# Shaping a nanobody interface against XisI

The target was the XisI protein from the Terrabacteria group: MDSLTNQYRQIIKKILEEYGDFLGNDEQVKVELVLDEKNDRYLLVETGWKNGYRIYGSLLHLDLIDGKVWIQHDGTEEGIANDLVAAGIPKGHIILGFKAPDVRKYTEFAVF

The starting nanobody, numbered sequentially along its chain, was: QLQLVESGGGLVQAGGSLRLSCTASGRTFSMGWFRQGPGKEREFVALIRWGLGLTYYADSVKGRFTISRDNAKNTLYLQMNSLKSEDTAVYYCAARNTVYKDRPDQTYWGKGTRVTVSS

The predicted pose of the binder on its target:
């Protein structure tokens, strides 16, 4: 149980780090990784100021709850769920949290 | 405009090996290989993400082909081992450099490199 959960933590961190590394540094807008292993809350957030405009938002927000990965927000083109599956997390352990509960049953992923 | 240049194709005996390369003119988030055999539609072979080595393989090549990349050189590789006649195809390098879903998705393609596997 803890071993599998720790494997999922490492997978989530690796994926978010990959996105952060690709997006890189911008002196006006920073990519911030929030890797809270104590509470199992994982975010990639952009924050800054560009041309007088506030830039703030999450690209990715994943929770690890009771051994399953909840995708609370996914702003990526190719979809973070595919990355989780490719990294070895079974579809039955992934929840599309950004979809209403009654819609999830029509996906290949878990309802809860 | 992102440009992709493949190399490394050629004639090889069944059971042999080849290594394909693809150099991109800029950074890419995902890079991969597709192939088109005689009289067939273009099919997925393998894909690799930026940095940490998340890889995706078609079932037909898993265990025989290895995809890798050198991000400093913007170069993608495909190591093809245990080649079969069914692997004969034109191999195309493909890439996408957008992460965000709210922008139109464009796949960039190379011109292809021919691989012929003789029995």
């Amino acid at each position: 149980m803890d071993s599998l959960t720790n494997q999922y933590r490492q997978i989530i961190k690796k994926i978010l780090e990959e996105y952060g590394d690709f997006l890189g540094n911008d002196e006006q807008v920073k990519v911030e990784l929030v890797l809270d292993e104590k509470n199992d809350r994982y975010l990639l957030v952009e924050t800054g100021w560009k041309n007088g405009y506030r830039i703030y938002g999450s690209l990715l927000h994943l929770d690890l709850i009771d051994g399953k990965v909840w995708i609370q927000h996914d702003g990526t083109e190719e979809g973070i769920a595919n990355d989780l599956v490719a990294a070895g997390i079974p579809k039955g352990h992934i929840i599309l949290g950004f979809k209403a509960p009654d819609v999830r049953k029509y996906t290949e992923f878990a309802v809860f | 405009q992102l440009q992709l240049v493949e190399s490394g194709g050629g004639l090889v005996q069944a059971g042999g090996s080849l290594r394909l390369s693809c150099t991109a003119s800029g950074r890419t988030f995902s890079m991969g290989w597709f192939r088109q055999g005689p009289g067939k539609e273009r099919e997925f072979v393998a894909l690799i993400r930026w940095g940490l080595g998340l890889t995706y393989y078609a079932d037909s090549v898993k265990g025989r082909f290895t995809i890798s990349r050198d991000n400093a050189k913007n170069t993608l590789y495909l190591q093809m081992n245990s080649l079969k006649s069914e692997d004969t195809a034109v191999y195309y390098c493909a890439a996408r450099n957008t992460v965000y879903k709210d922008r139109p998705d464009q796949t960039y393609w190379g011109k292809g490199t021919r691989v012929t596997v003789s029995s």

All structures and binding outcomes described here were predicted by computation, and none was measured.

## The binder loop facing target F22

The first variant combined the binder substitutions R27->M and D105->Y. R27 had rested against target F22 and hydrogen-bonded to the backbone of target D21 and F22, while D105 had sat near the like charge of target E77. In predicted binding, the advantage went to the starting design. The variant could not be placed reliably on the target. Methionine cannot make arginine's side-chain hydrogen bonds, which may have mattered, but either substitution could have been responsible.

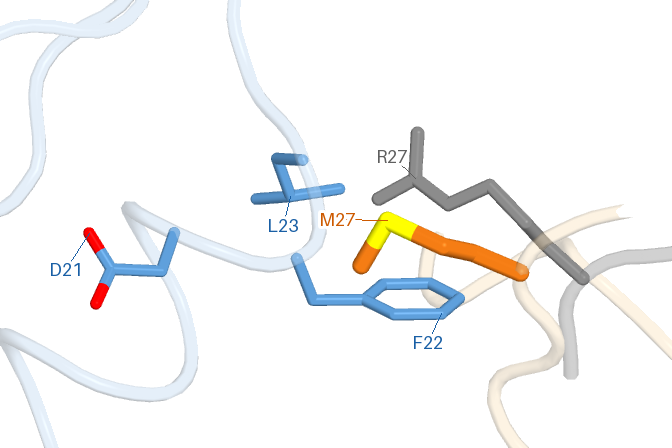
R27->M beside target D21, F22 and L23, with the old side chain in gray, the new one in orange and target residues in blue. Throughout, dashed lines are the polar contacts of just the one model drawn; the discussion ignores those that don't recur across predictions.

F29->V replaced a binder ring that lay against target Y19 and F22. The model suggested looser binding than for the starting design and gave no dependable bound arrangement. Valine was probably too small to cover this aromatic patch.

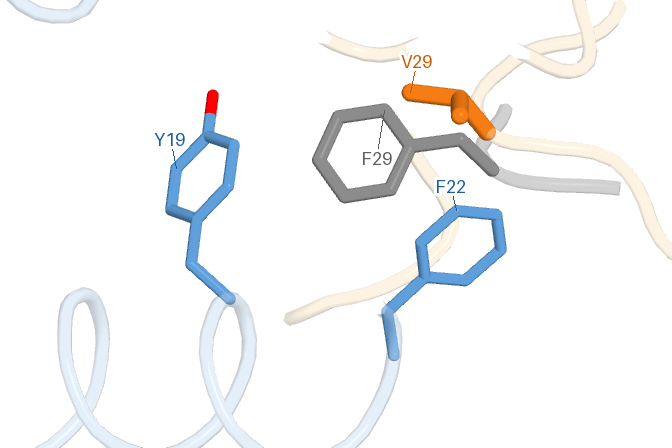
F29->V with target Y19 and F22.

The binder was next altered by F29->T, again replacing the ring that met target Y19 and F22. Its predicted grip loosened, and its placement was uncertain. Threonine, both small and polar, was presumably a poor partner for those rings.

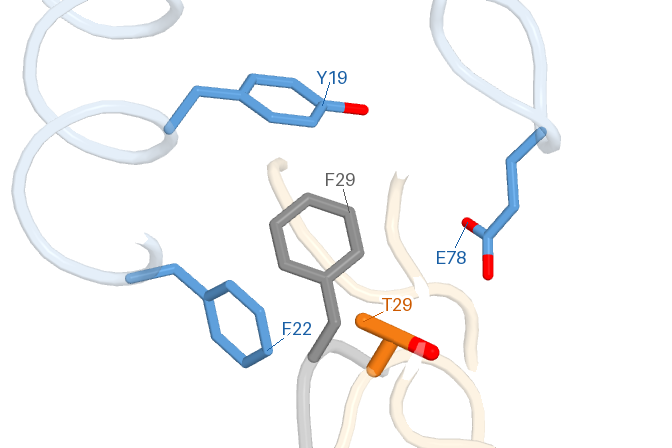
F29->T with target Y19, F22 and E78.

F29->I put isoleucine at the same contact with target Y19 and F22. For predicted binding this was of little consequence, and F29 stayed. Isoleucine's extra nonpolar bulk may explain why it fared better than valine or threonine, although this complex was also too uncertain to reveal its contacts.

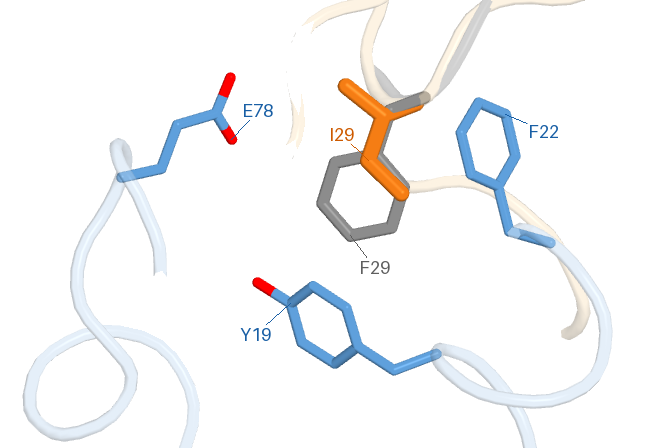
F29->I with target Y19, F22 and E78.

## Around target E78 and E46

S30->A and N97->Q were made together. Binder S30 had hydrogen-bonded to target E78, and N97 had only grazed target F22. Against the starting design, predicted binding was a tie, and neither substitution was kept. A30 scarcely reached E78, Q97 remained at the fringe of F22, and binder R49 stopped packing against E78. The serine's hydrogen bond therefore seemed dispensable, at least in this pairing.

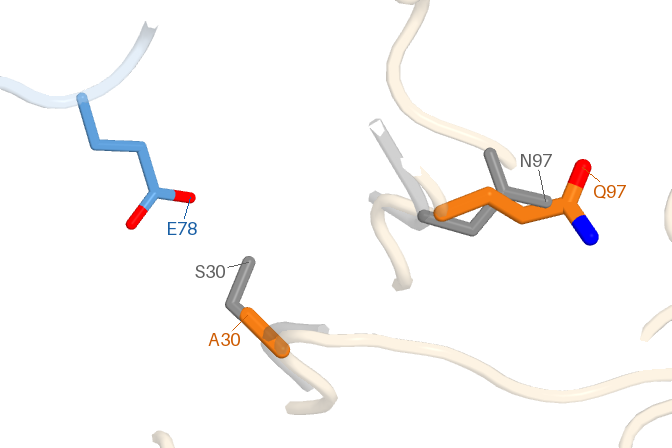
S30->A and N97->Q with target E78.

The next variant carried Y100->K and R103->S. Binder Y100 had lain against target L23, E46 and L59 and hydrogen-bonded to E46, whereas R103 had no lasting contact with the target. The modeled complex suggested tighter binding, and the variant became the best design so far. K100 formed a salt bridge with E46 and still touched L59, while S103 found no steady partner. Lysine plausibly suited the site by offering a positive tip on a hydrocarbon stem, but this comparison could not divide the credit between the substitutions.

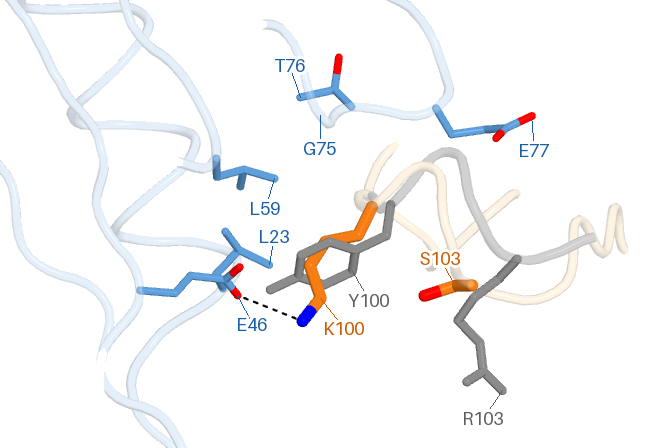
Y100->K and R103->S with target L23, E46, L59, G75, T76 and E77.

## Along the target helix from K14 to F22

The binder was altered by L52->Y, where leucine had leaned on target K14, I15 and E18. Its predicted grip stayed about as it was, and L52 was retained. Tyrosine touched K14 and E18 but not I15. Its ring could apparently stand in for leucine against the hydrocarbon portions of those charged side chains.

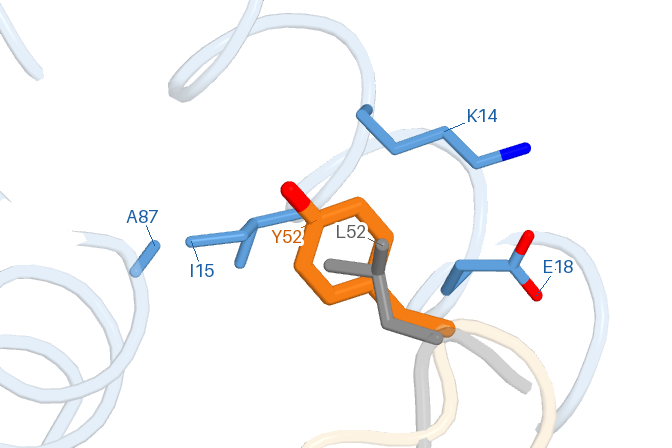
L52->Y with target K14, I15, E18 and A87.

T28->I changed a binder residue that only brushed target F22. For predicted binding it was highly beneficial, and I28 joined K100 and S103 in the best design so far. Isoleucine itself still hardly touched F22, but contacts shifted elsewhere. Binder F29 now met target E78, binder R49 hydrogen-bonded to target Y19 and ceased packing against E78, and binder R96 settled against target E77. Binder W50 lost its packing against target D21 and F22. The direct contact did not explain so large a gain, which may have come from a change in how the loop was seated.

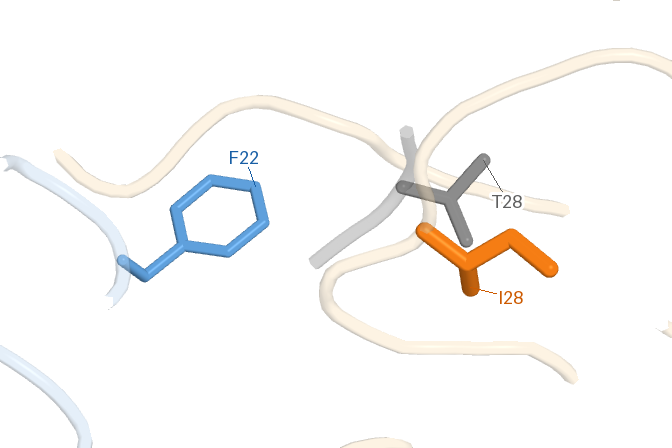
T28->I with target F22.

L52->R placed a positive charge where the binder's leucine had covered target K14, I15 and E18. In predicted binding, the best design so far held a large advantage. No trustworthy complex emerged for the variant. Repulsion from K14, or the cost of putting a charge on a partly nonpolar surface, could have outweighed any attraction to E18.

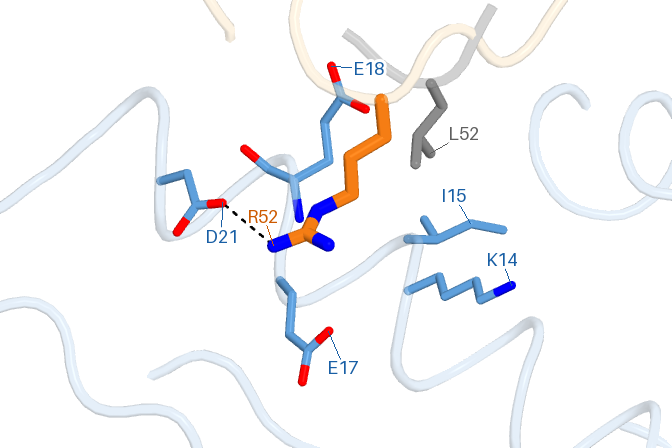
L52->R with target K14, I15, E17, E18 and D21.

## The target surface near D83 and the binder's third loop

L52->P was paired with Y56->R. Binder L52 had contacted target K14, I15 and E18, while Y56 had rested on target N82 and A86 and hydrogen-bonded to D83. The modeled complex suggested essentially unchanged binding, and the pair was not carried forward. P52 touched only E18, and R56 lay against N82 and hydrogen-bonded to it. Binder L54 reached target I15, and binder R49 gained packing against D83 but lost its hydrogen bond to target Y19. L54 may have covered for the missing leucine, though opposing effects of the substitutions could also have cancelled.

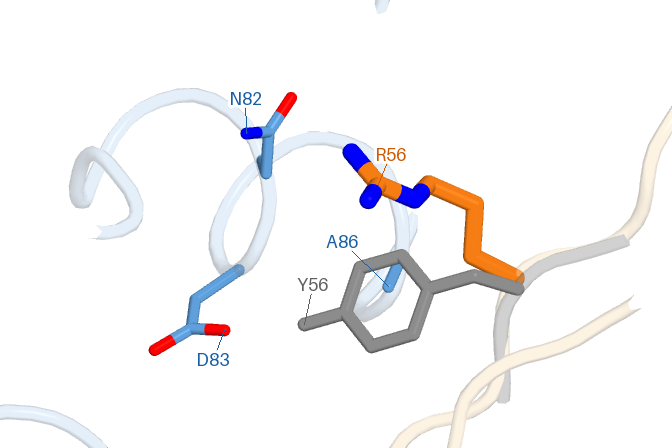
Y56->R with target N82, D83 and A86.

T98->S removed a methyl group from a binder residue in glancing contact with target F22. The predicted grip remained much the same, so T98 stayed. Serine was equally marginal to F22, and binder R49 traded its hydrogen bond to target Y19 for a salt bridge with target E18. The methyl group apparently contributed little.

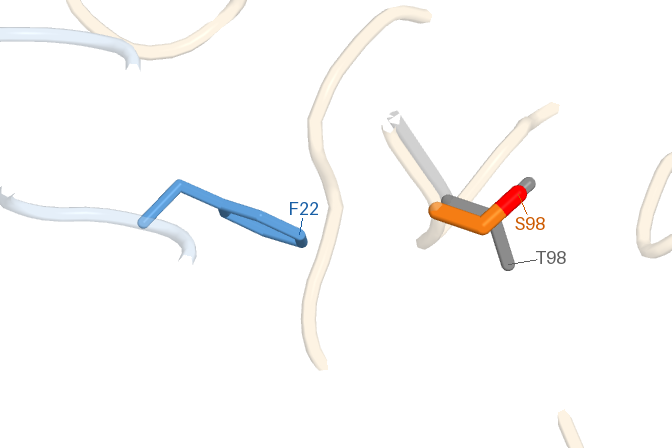
T98->S with target F22.

R49->S and Y56->K came together. Binder R49 had formed salt bridges with target E78 and D83 and a hydrogen bond with Y19. Binder Y56 had touched target N82 and A86 and hydrogen-bonded to D83. For predicted binding, the pair was very harmful. K56 preserved the packing and made a salt bridge with D83, but S49 had no persistent target contact, and binder F29 lost its contact with E78. Removing arginine from between the acidic residues was the likelier cause, although it was not tested alone.

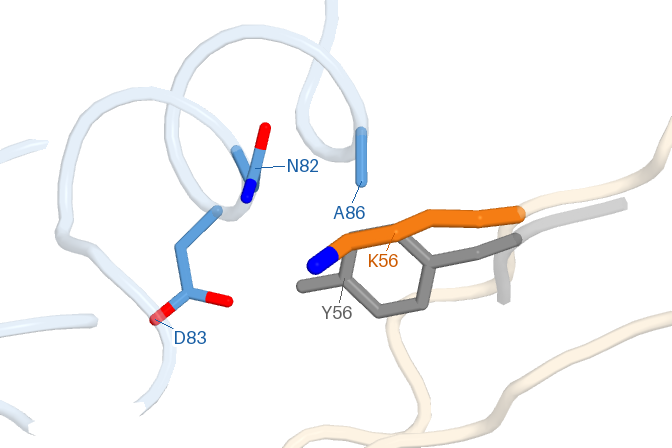
Y56->K with target N82, D83 and A86.

K100->F replaced the binder lysine that paired with target E46 and touched L59. Predicted binding favored the best design so far by a wide margin. Phenylalanine nestled against target Y19, L23, L59, G75 and T76, but the salt bridge was gone. Binder F29 lost its packing against target E78, binder S30 lost its hydrogen bond there, and binder R49 switched from target Y19 to E18. Both tyrosine and lysine had offered E46 a polar partner, and broad nonpolar contact seemed unable to make up for its absence.

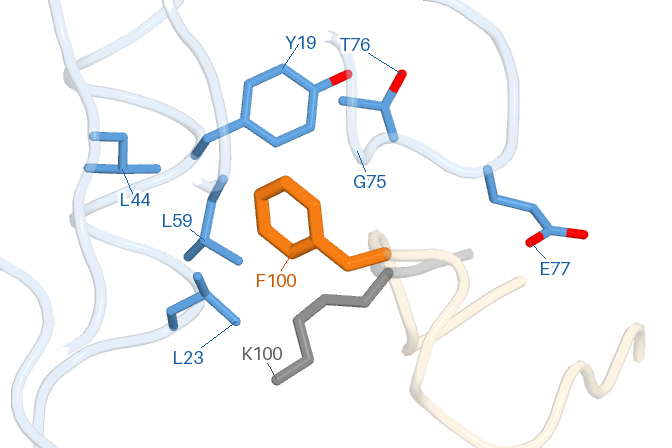
K100->F with target Y19, L23, L44, L59, G75, T76 and E77.

## Between the target helix and the E77 loop

Another variant combined the reversion I28->T with D105->E. Binder I28 had skimmed target F22, and D105 had no regular target contact in the best design so far. The modeled complex suggested much looser binding. T28 likewise skimmed F22, and E105 found no steady partner. Binder W50 returned to target D21 and F22, while binder F29, L52 and R96 lost their packing against target E78, I15 and E77, respectively. This undid much of the rearrangement seen with T28->I, pointing toward the reversion without excluding a cost from E105.

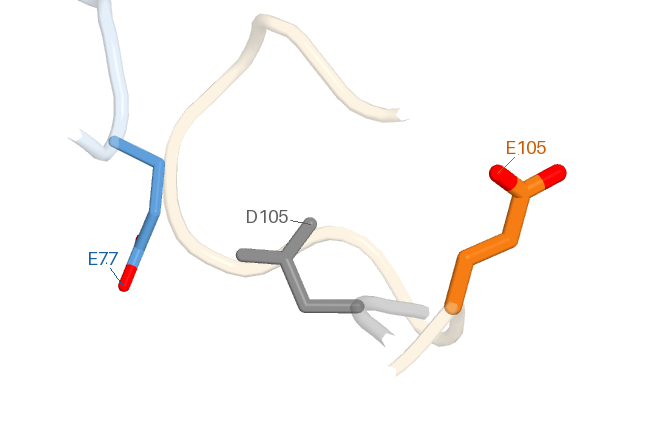
D105->E with target E77.

The binder was altered by F29->Y, adding a hydroxyl to the ring that sat against target Y19, F22 and E78. Its predicted grip loosened. Y29 kept those contacts and added a hydrogen bond to Y19, while binder R96 lost its packing against target E77. The new bond may not have repaid the cost of taking a hydroxyl out of water, consistent with a preference for a large nonpolar side chain here.

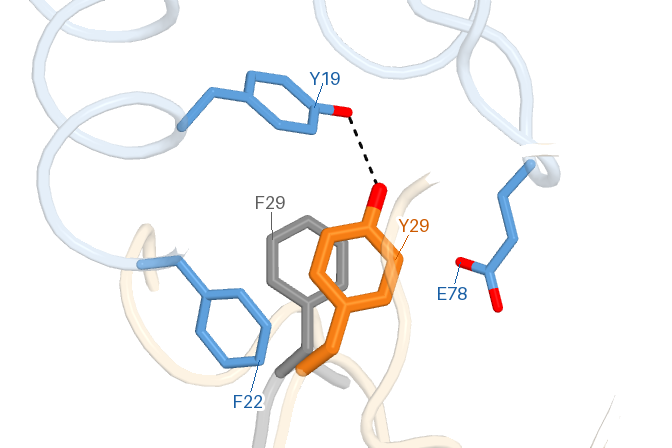
F29->Y with target Y19, F22 and E78.

L52->N exchanged the binder leucine lying on target K14, I15 and E18 for a polar residue of similar size. This was strongly detrimental to predicted binding. Asparagine contacted only E18. Proline had the same limited reach in a variant that tied, so polarity probably mattered along with lost contact. Across this position, the more hydrophobic replacements were tolerated, whereas arginine and asparagine were not.

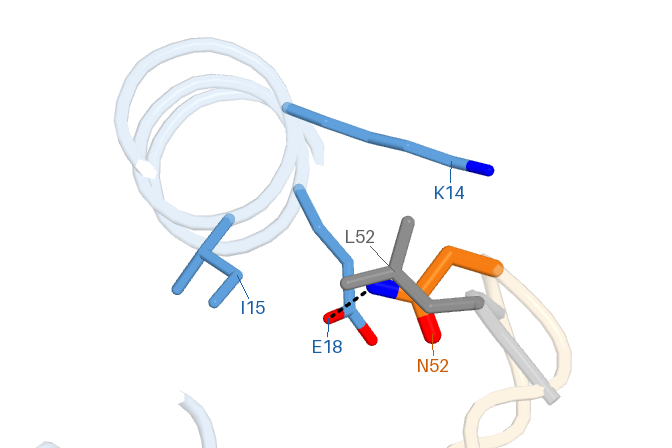
L52->N with target K14, I15 and E18.

T98->Y introduced a ring where the binder's threonine had only just reached target F22. In predicted binding, the advantage went to the variant, which became the best design so far. Y98 lay against target E77. Binder R49 exchanged its hydrogen bond to target Y19 for a salt bridge with E18, and binder L54 and V99 lost their packing against target A86 and T76, respectively. The same R49 exchange had accompanied T98->S without benefit, so the ring's contact with E77 was the more plausible source of the gain.

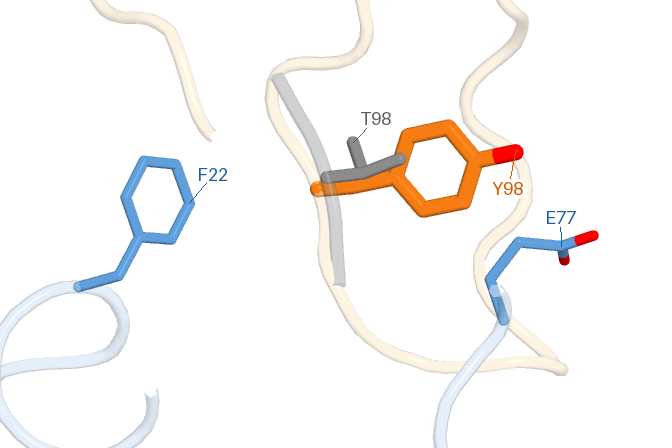
T98->Y with target F22 and E77.

I28->D put a negative charge in place of the binder isoleucine at the edge of target F22. The model suggested far looser binding than for the best design so far, and I28 was kept. Without a reliable complex, contacts could not explain the loss. The result did fit a preference for a nonpolar residue here, since isoleucine had also outperformed threonine.

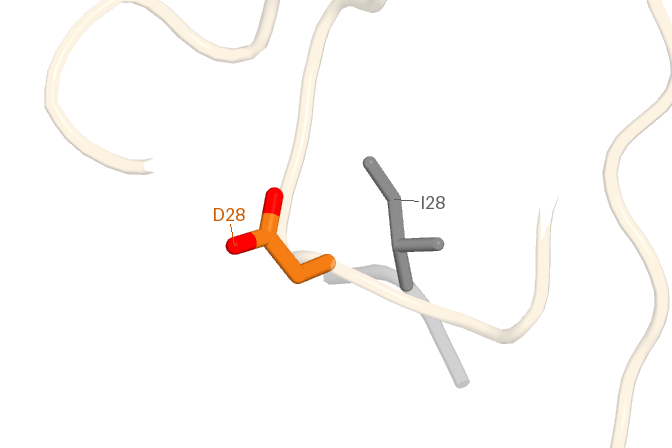
I28->D, with the variant laid onto the earlier design's pose.

## The interface as a whole

The best design overall carried T28->I, T98->Y, Y100->K and R103->S. It was predicted to bind far better than the starting nanobody, and its interface was modeled with confidence.

Its sequence was: QLQLVESGGGLVQAGGSLRLSCTASGRIFSMGWFRQGPGKEREFVALIRWGLGLTYYADSVKGRFTISRDNAKNTLYLQMNSLKSEDTAVYYCAARNYVKKDSPDQTYWGKGTRVTVSS

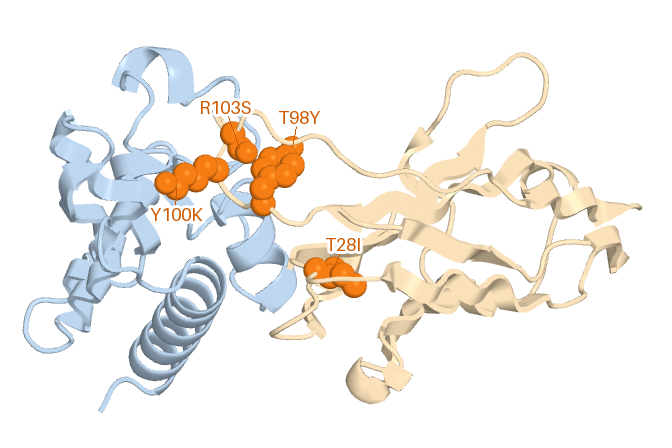
The whole final complex, with the target in pale blue, the binder in pale orange and side chains that differ from the start as orange spheres.

Along the target helix, the predictions favored nonpolar binder side chains. Isoleucine at position 28 gave a large gain despite minimal contact, perhaps by seating the loop. Position 29 was well served by phenylalanine against target Y19 and F22, with isoleucine a less certain equal. Position 52 suited leucine over target K14, I15 and E18 and also tolerated tyrosine.

Opposite the target's acidic residues, the predictions favored well-placed positive charges. Binder K100 paired with target E46, binder R49 with target E18, E78 and D83, and binder R96 with target E78. Tyrosine at binder position 98 added packing against target E77, and binder Y56 covered target N82, D83 and A86. Binder R27, V99 and K101 hydrogen-bonded to the target backbone, although their individual contributions, like those of R49, R96 and S103, were never isolated.

The predictions argued against small or hydroxyl-bearing residues at binder position 29, threonine or aspartate at 28, arginine or asparagine at 52, and probably the removal of R49. They also disfavored a purely nonpolar ring at 100, where giving target E46 a partner appeared to matter more than touching additional surface.